Side-chain swaps in a minibinder against serine O-acetyltransferase

The starting design is an 89-residue minibinder that lays its first strand alongside a strand of serine O-acetyltransferase from Gilliamella sp., with a helix resting on the neighbouring surface.

Target sequence, possibly a single domain: VHPYSITINRNVTIGDNLTIHQNVTIGQSHSPIRIIIGDNVSIGANSVILGGKIKIGNNVKIGAMSFVNKDIPDNCTVYTQKTNTIIQ

Starting binder: HPKRKRKEKTLKIILPNGRSIIIVKILYDKDNEDEIDLYVKYKDGSRDDHLEISFKNGSYNVIKDDDKAKIPPSIISVLIRIARNIVRQ

The two are predicted to dock like this:
Amino acid sequence: VHPYSITINRNVTIGDNLTIHQNVTIGQSHSPIRIIIGDNVSIGANSVILGGKIKIGNNVKIGAMSFVNKDIPDNCTVYTQKTNTIIQ
Amino acid sequence: HPKRKRKEKTLKIILPNGRSIIIVKILYDKDNEDEIDLYVKYKDGSRDDHLEISFKNGSYNVIKDDDKAKIPPSIISVLIRIARNIVRQ
Repeated sequence: VHPYSITINRNVTIGDNLTIHQNVTIGQSHSPIRIIIGDNVSIGANSVILGGKIKIGNNVKIGAMSFVNKDIPDNCTVYTQKTNTIIQ
Repeated sequence: HPKRKRKEKTLKIILPNGRSIIIVKILYDKDNEDEIDLYVKYKDGSRDDHLEISFKNGSYNVIKDDDKAKIPPSIISVLIRIARNIVRQ
């Protein structure tokens, strides 16, 4: 049994043909949320689209474990690069 | 008889083991967000099952093409929440 945690804030406008994987949050911020998602968008597992004012264009692929806090133009693939910061 | 509005918006949820659930159509009353009918396609390998989820008065009923098709209640709750979000926009 695997719970599927998908959260979409009220102030999120969704286009057609959206694909969502598990553990995706759309709209997580202490600021007022206004998110517009275009057509033919896919959001990989464990990704977060932060609130505030964000526009995601058409034909966008968001990779798994991505952190989206900027507008994304049409026809893009988005991945959040991660690296270690080592403090000794 | 009351007029109900209709949205034909495709949204897909990817489940483990190659399964998926697709919202195909939503019927709703713009003045009563607690009354929503969802038409859903459940894909499992080569199988395509069609389900109708009727949400009214805080609870839901599921009408299945095949009584053996089982969708976890947690997924049904997610589908209803997404549908309510869509119709509010």

Binder residues Thr10, Lys12 and Ile14 form backbone hydrogen bonds along the target from Asp16 to Ile20. Between and beside them, Leu11, Ile13 and Leu15 meet target Leu18, Ile6 and Tyr4. From the binder's helix, Ile75, Val78 and Ile82 cover target Tyr4, Ile6 and Ile8.

Every structure and outcome here is computed, and none is measured. Each step makes its swaps on the template, the best design so far.

1. True or false: T10N/S77R/R81N strengthens binding? False; predicted binding is essentially unchanged. Asn10 hydrogen-bonds to target Asn17 but gives up the threonine's backbone pairing, while binder Lys9 gains a backbone bond to that same residue, perhaps compensating. Asn81 drops the arginine's bond to target Ile6, and position 77 stays clear of the target.

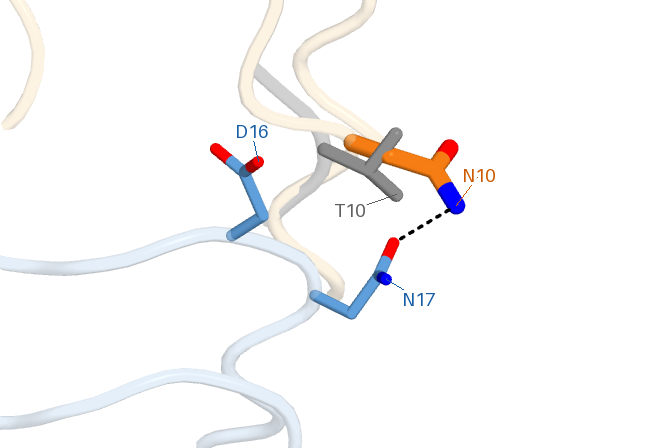
T10N beside target Asp16 and Asn17, with the old side chain gray, the new one orange and target residues blue. Here and below, any dashes link polar atoms that lie close in one sampled model; a bond that most other predictions lack is treated as absent in the text.

2. Does I14M/I82E/Q89Y bind more tightly or more loosely than the template? More loosely, by prediction. Met14 keeps its backbone pairing but loses target Thr19, and Tyr89 leaves target Thr13 and Ile14 for Arg10 and Asn11. Glu82 gains a hydrogen bond, yet places a charge against target Ile6 and Ile8, which is probably costly.

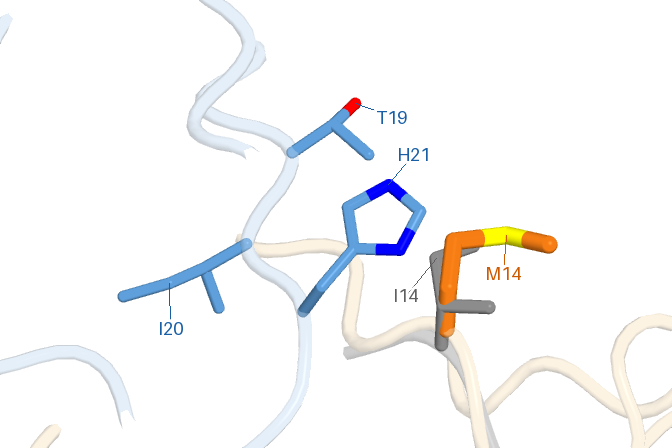
I14M with target Thr19, Ile20 and His21.

3. What happens if we go with I14F/I82K/R88M? Predicted binding gets much weaker. Phe14 keeps the isoleucine's partners, and Met88 removes a positive charge near target Arg10. Lys82 moves from target Ile8 to Ile6, which binder Val78 no longer covers. A charge in this hydrophobic patch is a plausible cause, though not an isolated one.

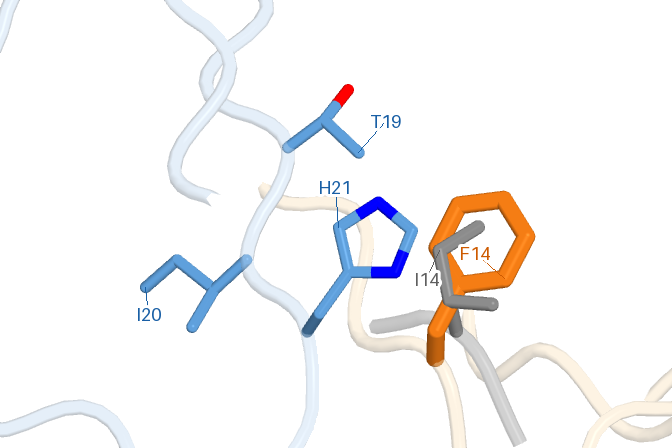
I14F with target Thr19, Ile20 and His21.

4. True or false: K9N/I13A/R81V tightens binding? False; computed binding is far weaker, and the binder cannot be placed reliably. In the template, Lys9 and Arg81 hydrogen-bond to the target backbone, and Ile13 rests on target Ile6. The shorter replacements may fail to reach these partners.

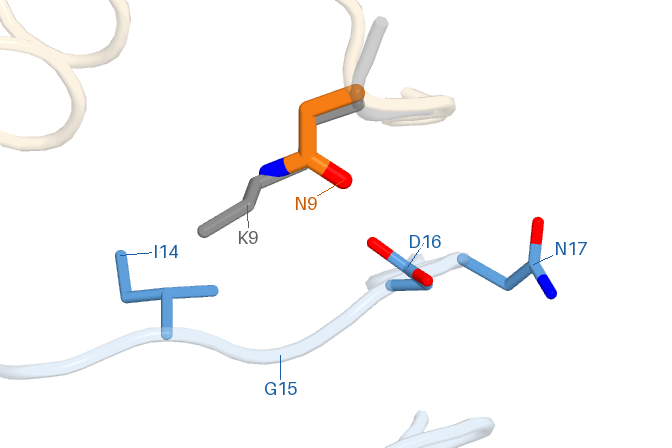
K9N with target Ile14, Gly15, Asp16 and Asn17.

5. Would E8R/N17D/R81Q hold the target more tightly or more loosely? More tightly, in the prediction, and it becomes the template. Gln81 trades the arginine's bond to target Ile6 for packing against target Ile8. Binder Lys9 now touches target Asp16, and binder Leu11 shifts from target Ile20 to Ile14. Binder positions 8 and 17 make no lasting contact before or after, and no single swap can be credited.

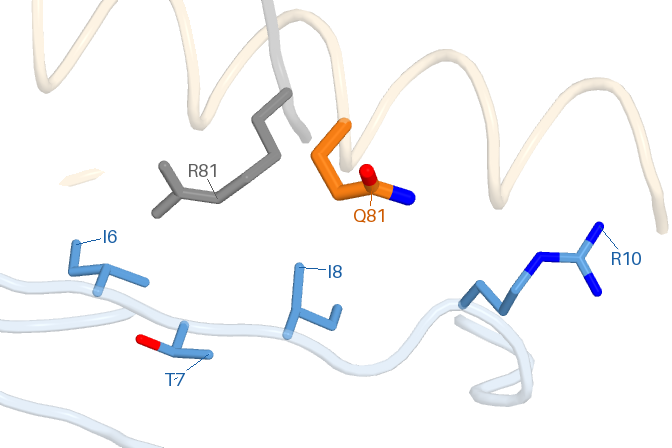
R81Q with target Ile6, Thr7, Ile8 and Arg10.

6. What does L11R/P16A/N85R do to binding? It is predicted to fall sharply. Arg11 forms a salt bridge with target Asp16 but abandons target Leu18, while binder Lys9 and Thr10 lose hydrogen bonds. Ala16 only grazes target Tyr4 and Gln22, where proline sat firmly, and Arg85 bonds to target Ile8 instead of Val12. The salt bridge seems a poor exchange for the lost packing.

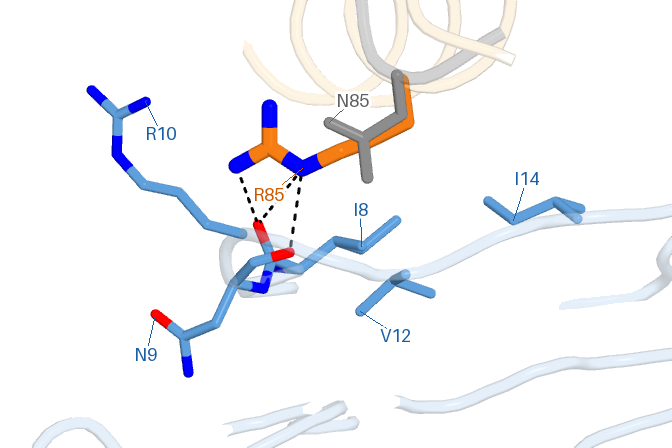
N85R with target Ile8, Asn9, Arg10 and Val12.

7. True or false: Y39E/D49G/I75M strengthens binding? False; modelled binding gets weaker. Met75 still lies against target Tyr4, though the template's Lys9 contact with target Asp16 and Gln81 contact with target Ile8 disappear. Binder positions 39 and 49 sit in strands that do not engage the target, so losing an aromatic ring and adding a flexible glycine might unsettle the fold.

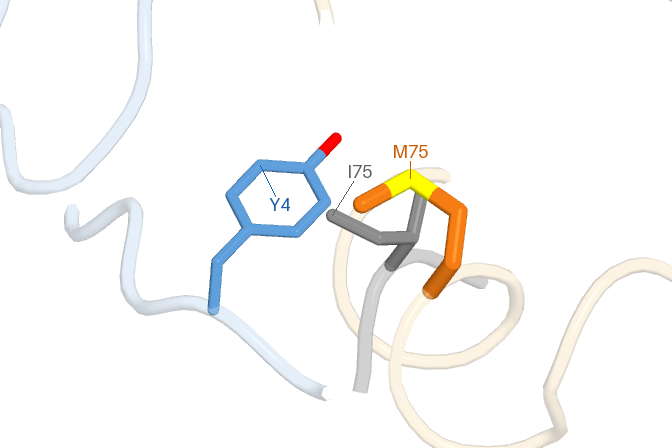
I75M with target Tyr4.

8. Is K9G/L11E/K12Y a tighter or a looser binder than the template? Far looser, as computed, with no dependable placement on the target. Glycine cannot supply Lys9's side-chain bond to target Ile14, Glu11 would bring a charge to target Leu18, and Tyr12 would put a bulky ring by target Thr19. Any of these could disturb the strand pairing.

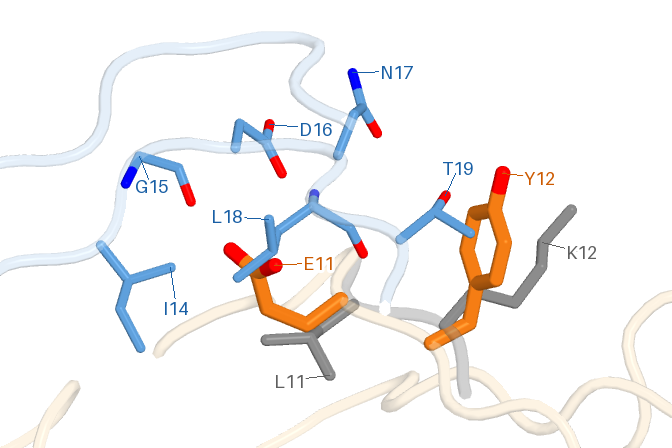
K12Y and L11E, laid onto the earlier design's pose, with target Ile14 through Thr19.

9. What happens with P16V/N85H/R88Q? Very little; predicted binding is roughly unchanged, and the template stays. Val16 keeps target Gln22 but loses Tyr4. His85 preserves the bond to the backbone of target Val12 and leans on target Ile8. Gln88 gives up the arginine's hold on target Arg10 along with their charge repulsion, effects that may cancel.

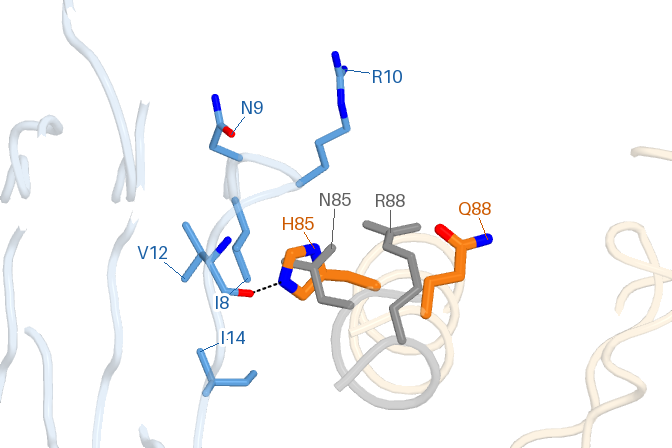
N85H and R88Q with target Ile8, Asn9, Arg10 and Val12.

10. True or false: I14W/I75V/Q89S improves binding? False; it is expected to weaken. The binder shifts, with Trp14 lying over target Asn17 to Thr19, where isoleucine covered target Thr19 and His21. Binder Lys9 loses its grip, and Ser89 only brushes target Thr13, though Val75 retains target Tyr4. The large ring may push the strand out of register.

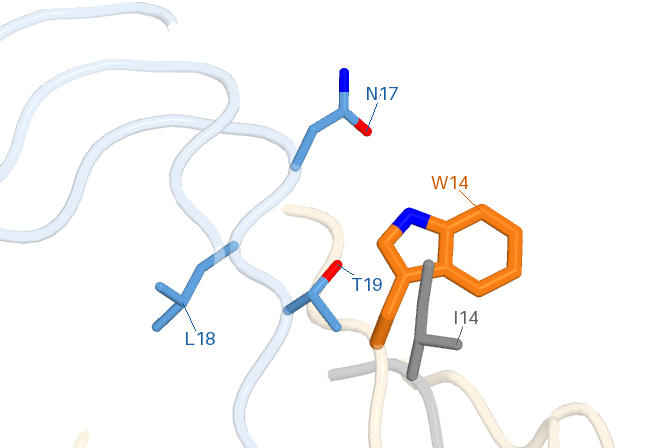
I14W with target Asn17, Leu18 and Thr19, the old binder laid onto the new pose.

11. Does L11V/R19L/S74D bind more tightly or more loosely? More tightly, by prediction, and these swaps join the template. Val11 keeps target Leu18 while releasing target Ile14, and binder Leu15 gains target Gln22. Leu19 and Asp74 lose only faint contact with target Tyr4. The contacts do not clearly explain the gain, although valine's preference for strands may help.

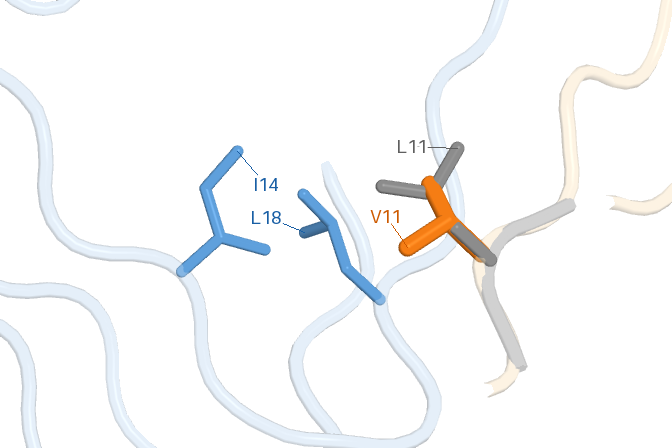
L11V with target Ile14 and Leu18.

12. What if we go with T10S/I13M/R88L? Computed binding gets weaker. Ser10 and Met13 keep their predecessors' contacts, but Leu88 lets go of target Arg10, and binder Gln89 loses its bond to target Ile14. Replacing the beta-branched threonine and isoleucine may also loosen the strand.

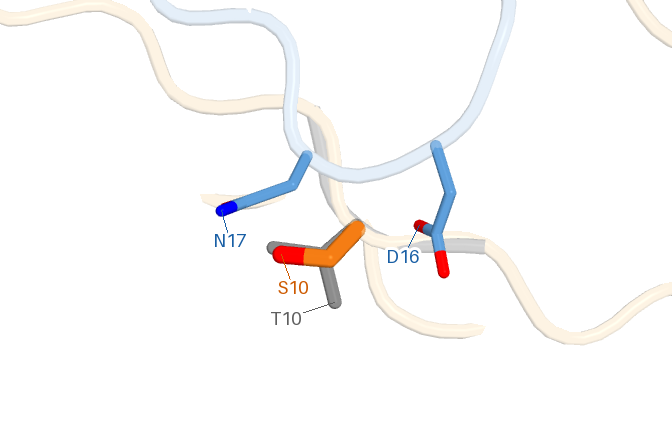
T10S with target Asp16 and Asn17.

13. True or false: I14H/I75W/N85W strengthens binding? False; predicted binding is much weaker, and no trustworthy arrangement emerges. Rings replace compact side chains that met target Thr19, Tyr4 and Asn9, respectively. Crowding is a reasonable guess, but there are no reliable new contacts to check it against.

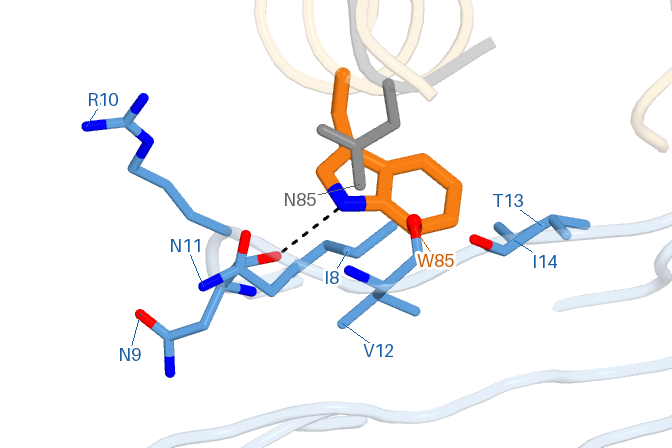
N85W with target Ile8 through Ile14.

14. Would T10D/I14L/Q89R bind more tightly or more loosely than the template? Much more loosely, as modelled. Asp10 loses the threonine's backbone bonds, possibly because target Asp16 repels it. Leu14 keeps the isoleucine's contacts, while Arg89 bonds to target Thr13 instead of Ile14. A new salt bridge from binder Lys9 to target Asp16 does not appear to make up the loss.

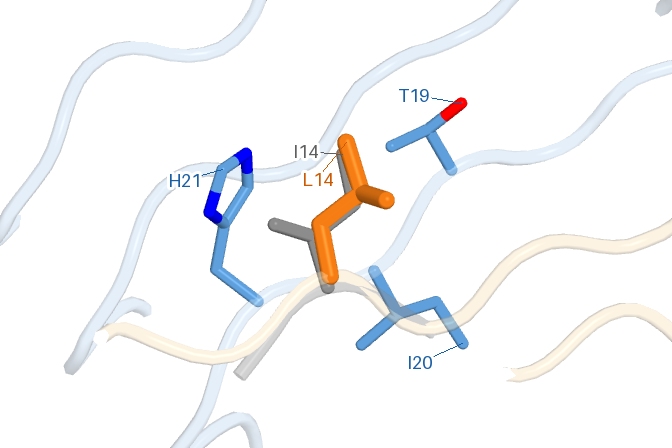
I14L with target Thr19, Ile20 and His21.

15. What becomes of binding with L15M/P72L/Q81N? It is predicted to weaken. Met15 holds target Tyr4 but loses Gln22, and Leu72 drops the proline's light touch on target Tyr4. Asn81 gains a bond to the backbone of target Ile8, while binder Asn85 and Arg88 lose theirs to target Val12 and Arg10, suggesting a less well seated helix.

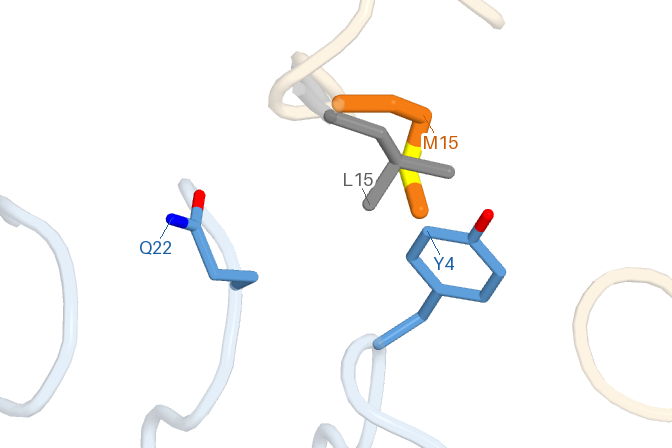
L15M with target Tyr4 and Gln22.

16. True or false: I14Q/P16V/I82W tightens binding? False; computed binding drops steeply. Gln14 gains a backbone bond to target His21 but leaves Thr19, Val16 loses target Tyr4, and Trp82 hardly meets target Ile8. Since P16V is tolerated in step 9, the two lost isoleucines are the likelier cause.

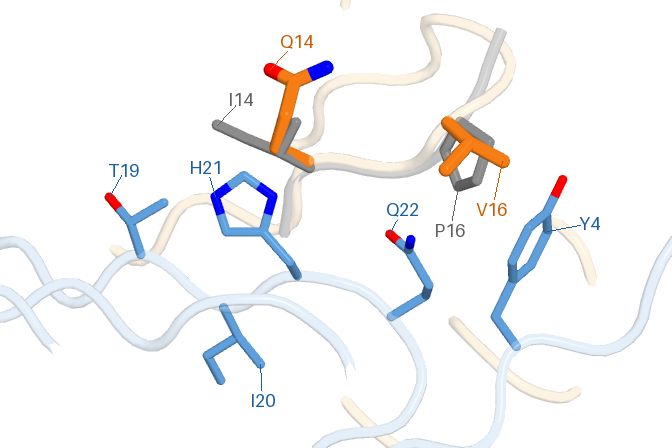
I14Q and P16V with target Tyr4 and Thr19 through Gln22.

17. Is T10S/N85Q/R88Y tighter or looser than the template? Looser, in the prediction. Ser10 keeps the backbone pairing. Gln85 holds target Asn9 but not Val12, Tyr88 leaves target Arg10, and binder Gln89 slips from target Thr13 and Ile14 to Asn11. The loss probably reflects a thinner hydrogen-bond network at the helix end.

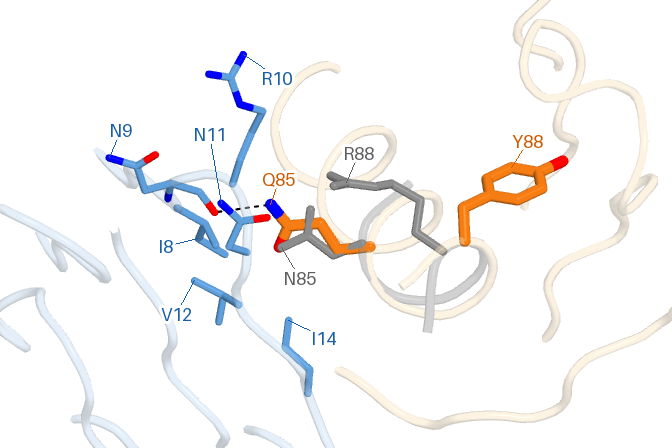
N85Q and R88Y with target Ile8 through Val12 and Ile14.

The best design is the template from step 11, which carries E8R/L11V/N17D/R19L/S74D/R81Q. It is predicted to bind far better than the start, and its interface is modelled with confidence.

Final binder: HPKRKRKRKTVKIILPDGLSIIIVKILYDKDNEDEIDLYVKYKDGSRDDHLEISFKNGSYNVIKDDDKAKIPPDIISVLIQIARNIVRQ

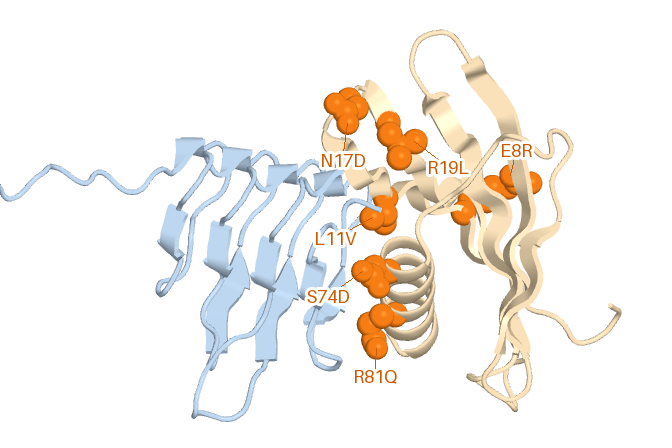
The whole final complex, with the target pale blue, the binder pale orange and side chains that differ from the start as orange spheres.

What does this target want from a binder? Because swaps always come in groups, the preference at each position is an inference. The predictions favor a strand paired to the target backbone through binder positions 10, 12 and 14, with Lys9 anchoring one end. Beta-branched side chains suit it: Thr10, Val11 against target Leu18, Ile13 against target Ile6, and Ile14 across target Thr19 and His21. Every variant that replaces binder Ile14 fares worse. Binder Leu15 and Pro16 complete the strand against target Tyr4 and Gln22.

On the helix, the predictions favor compact hydrophobic residues at 75, 78 and 82, covering target Tyr4, Ile6 and Ile8. Beyond them, they favor hydrogen-bonding side chains that reach the target backbone, as Asn85, Arg88 and Gln89 do, although His85 with Gln88 is tolerated. They argue against charges at binder positions 11 and 82, aspartate at 10, shortening Lys9, and tryptophan at 14, 75, 82 or 85. A new salt bridge is not expected to repay lost strand pairing.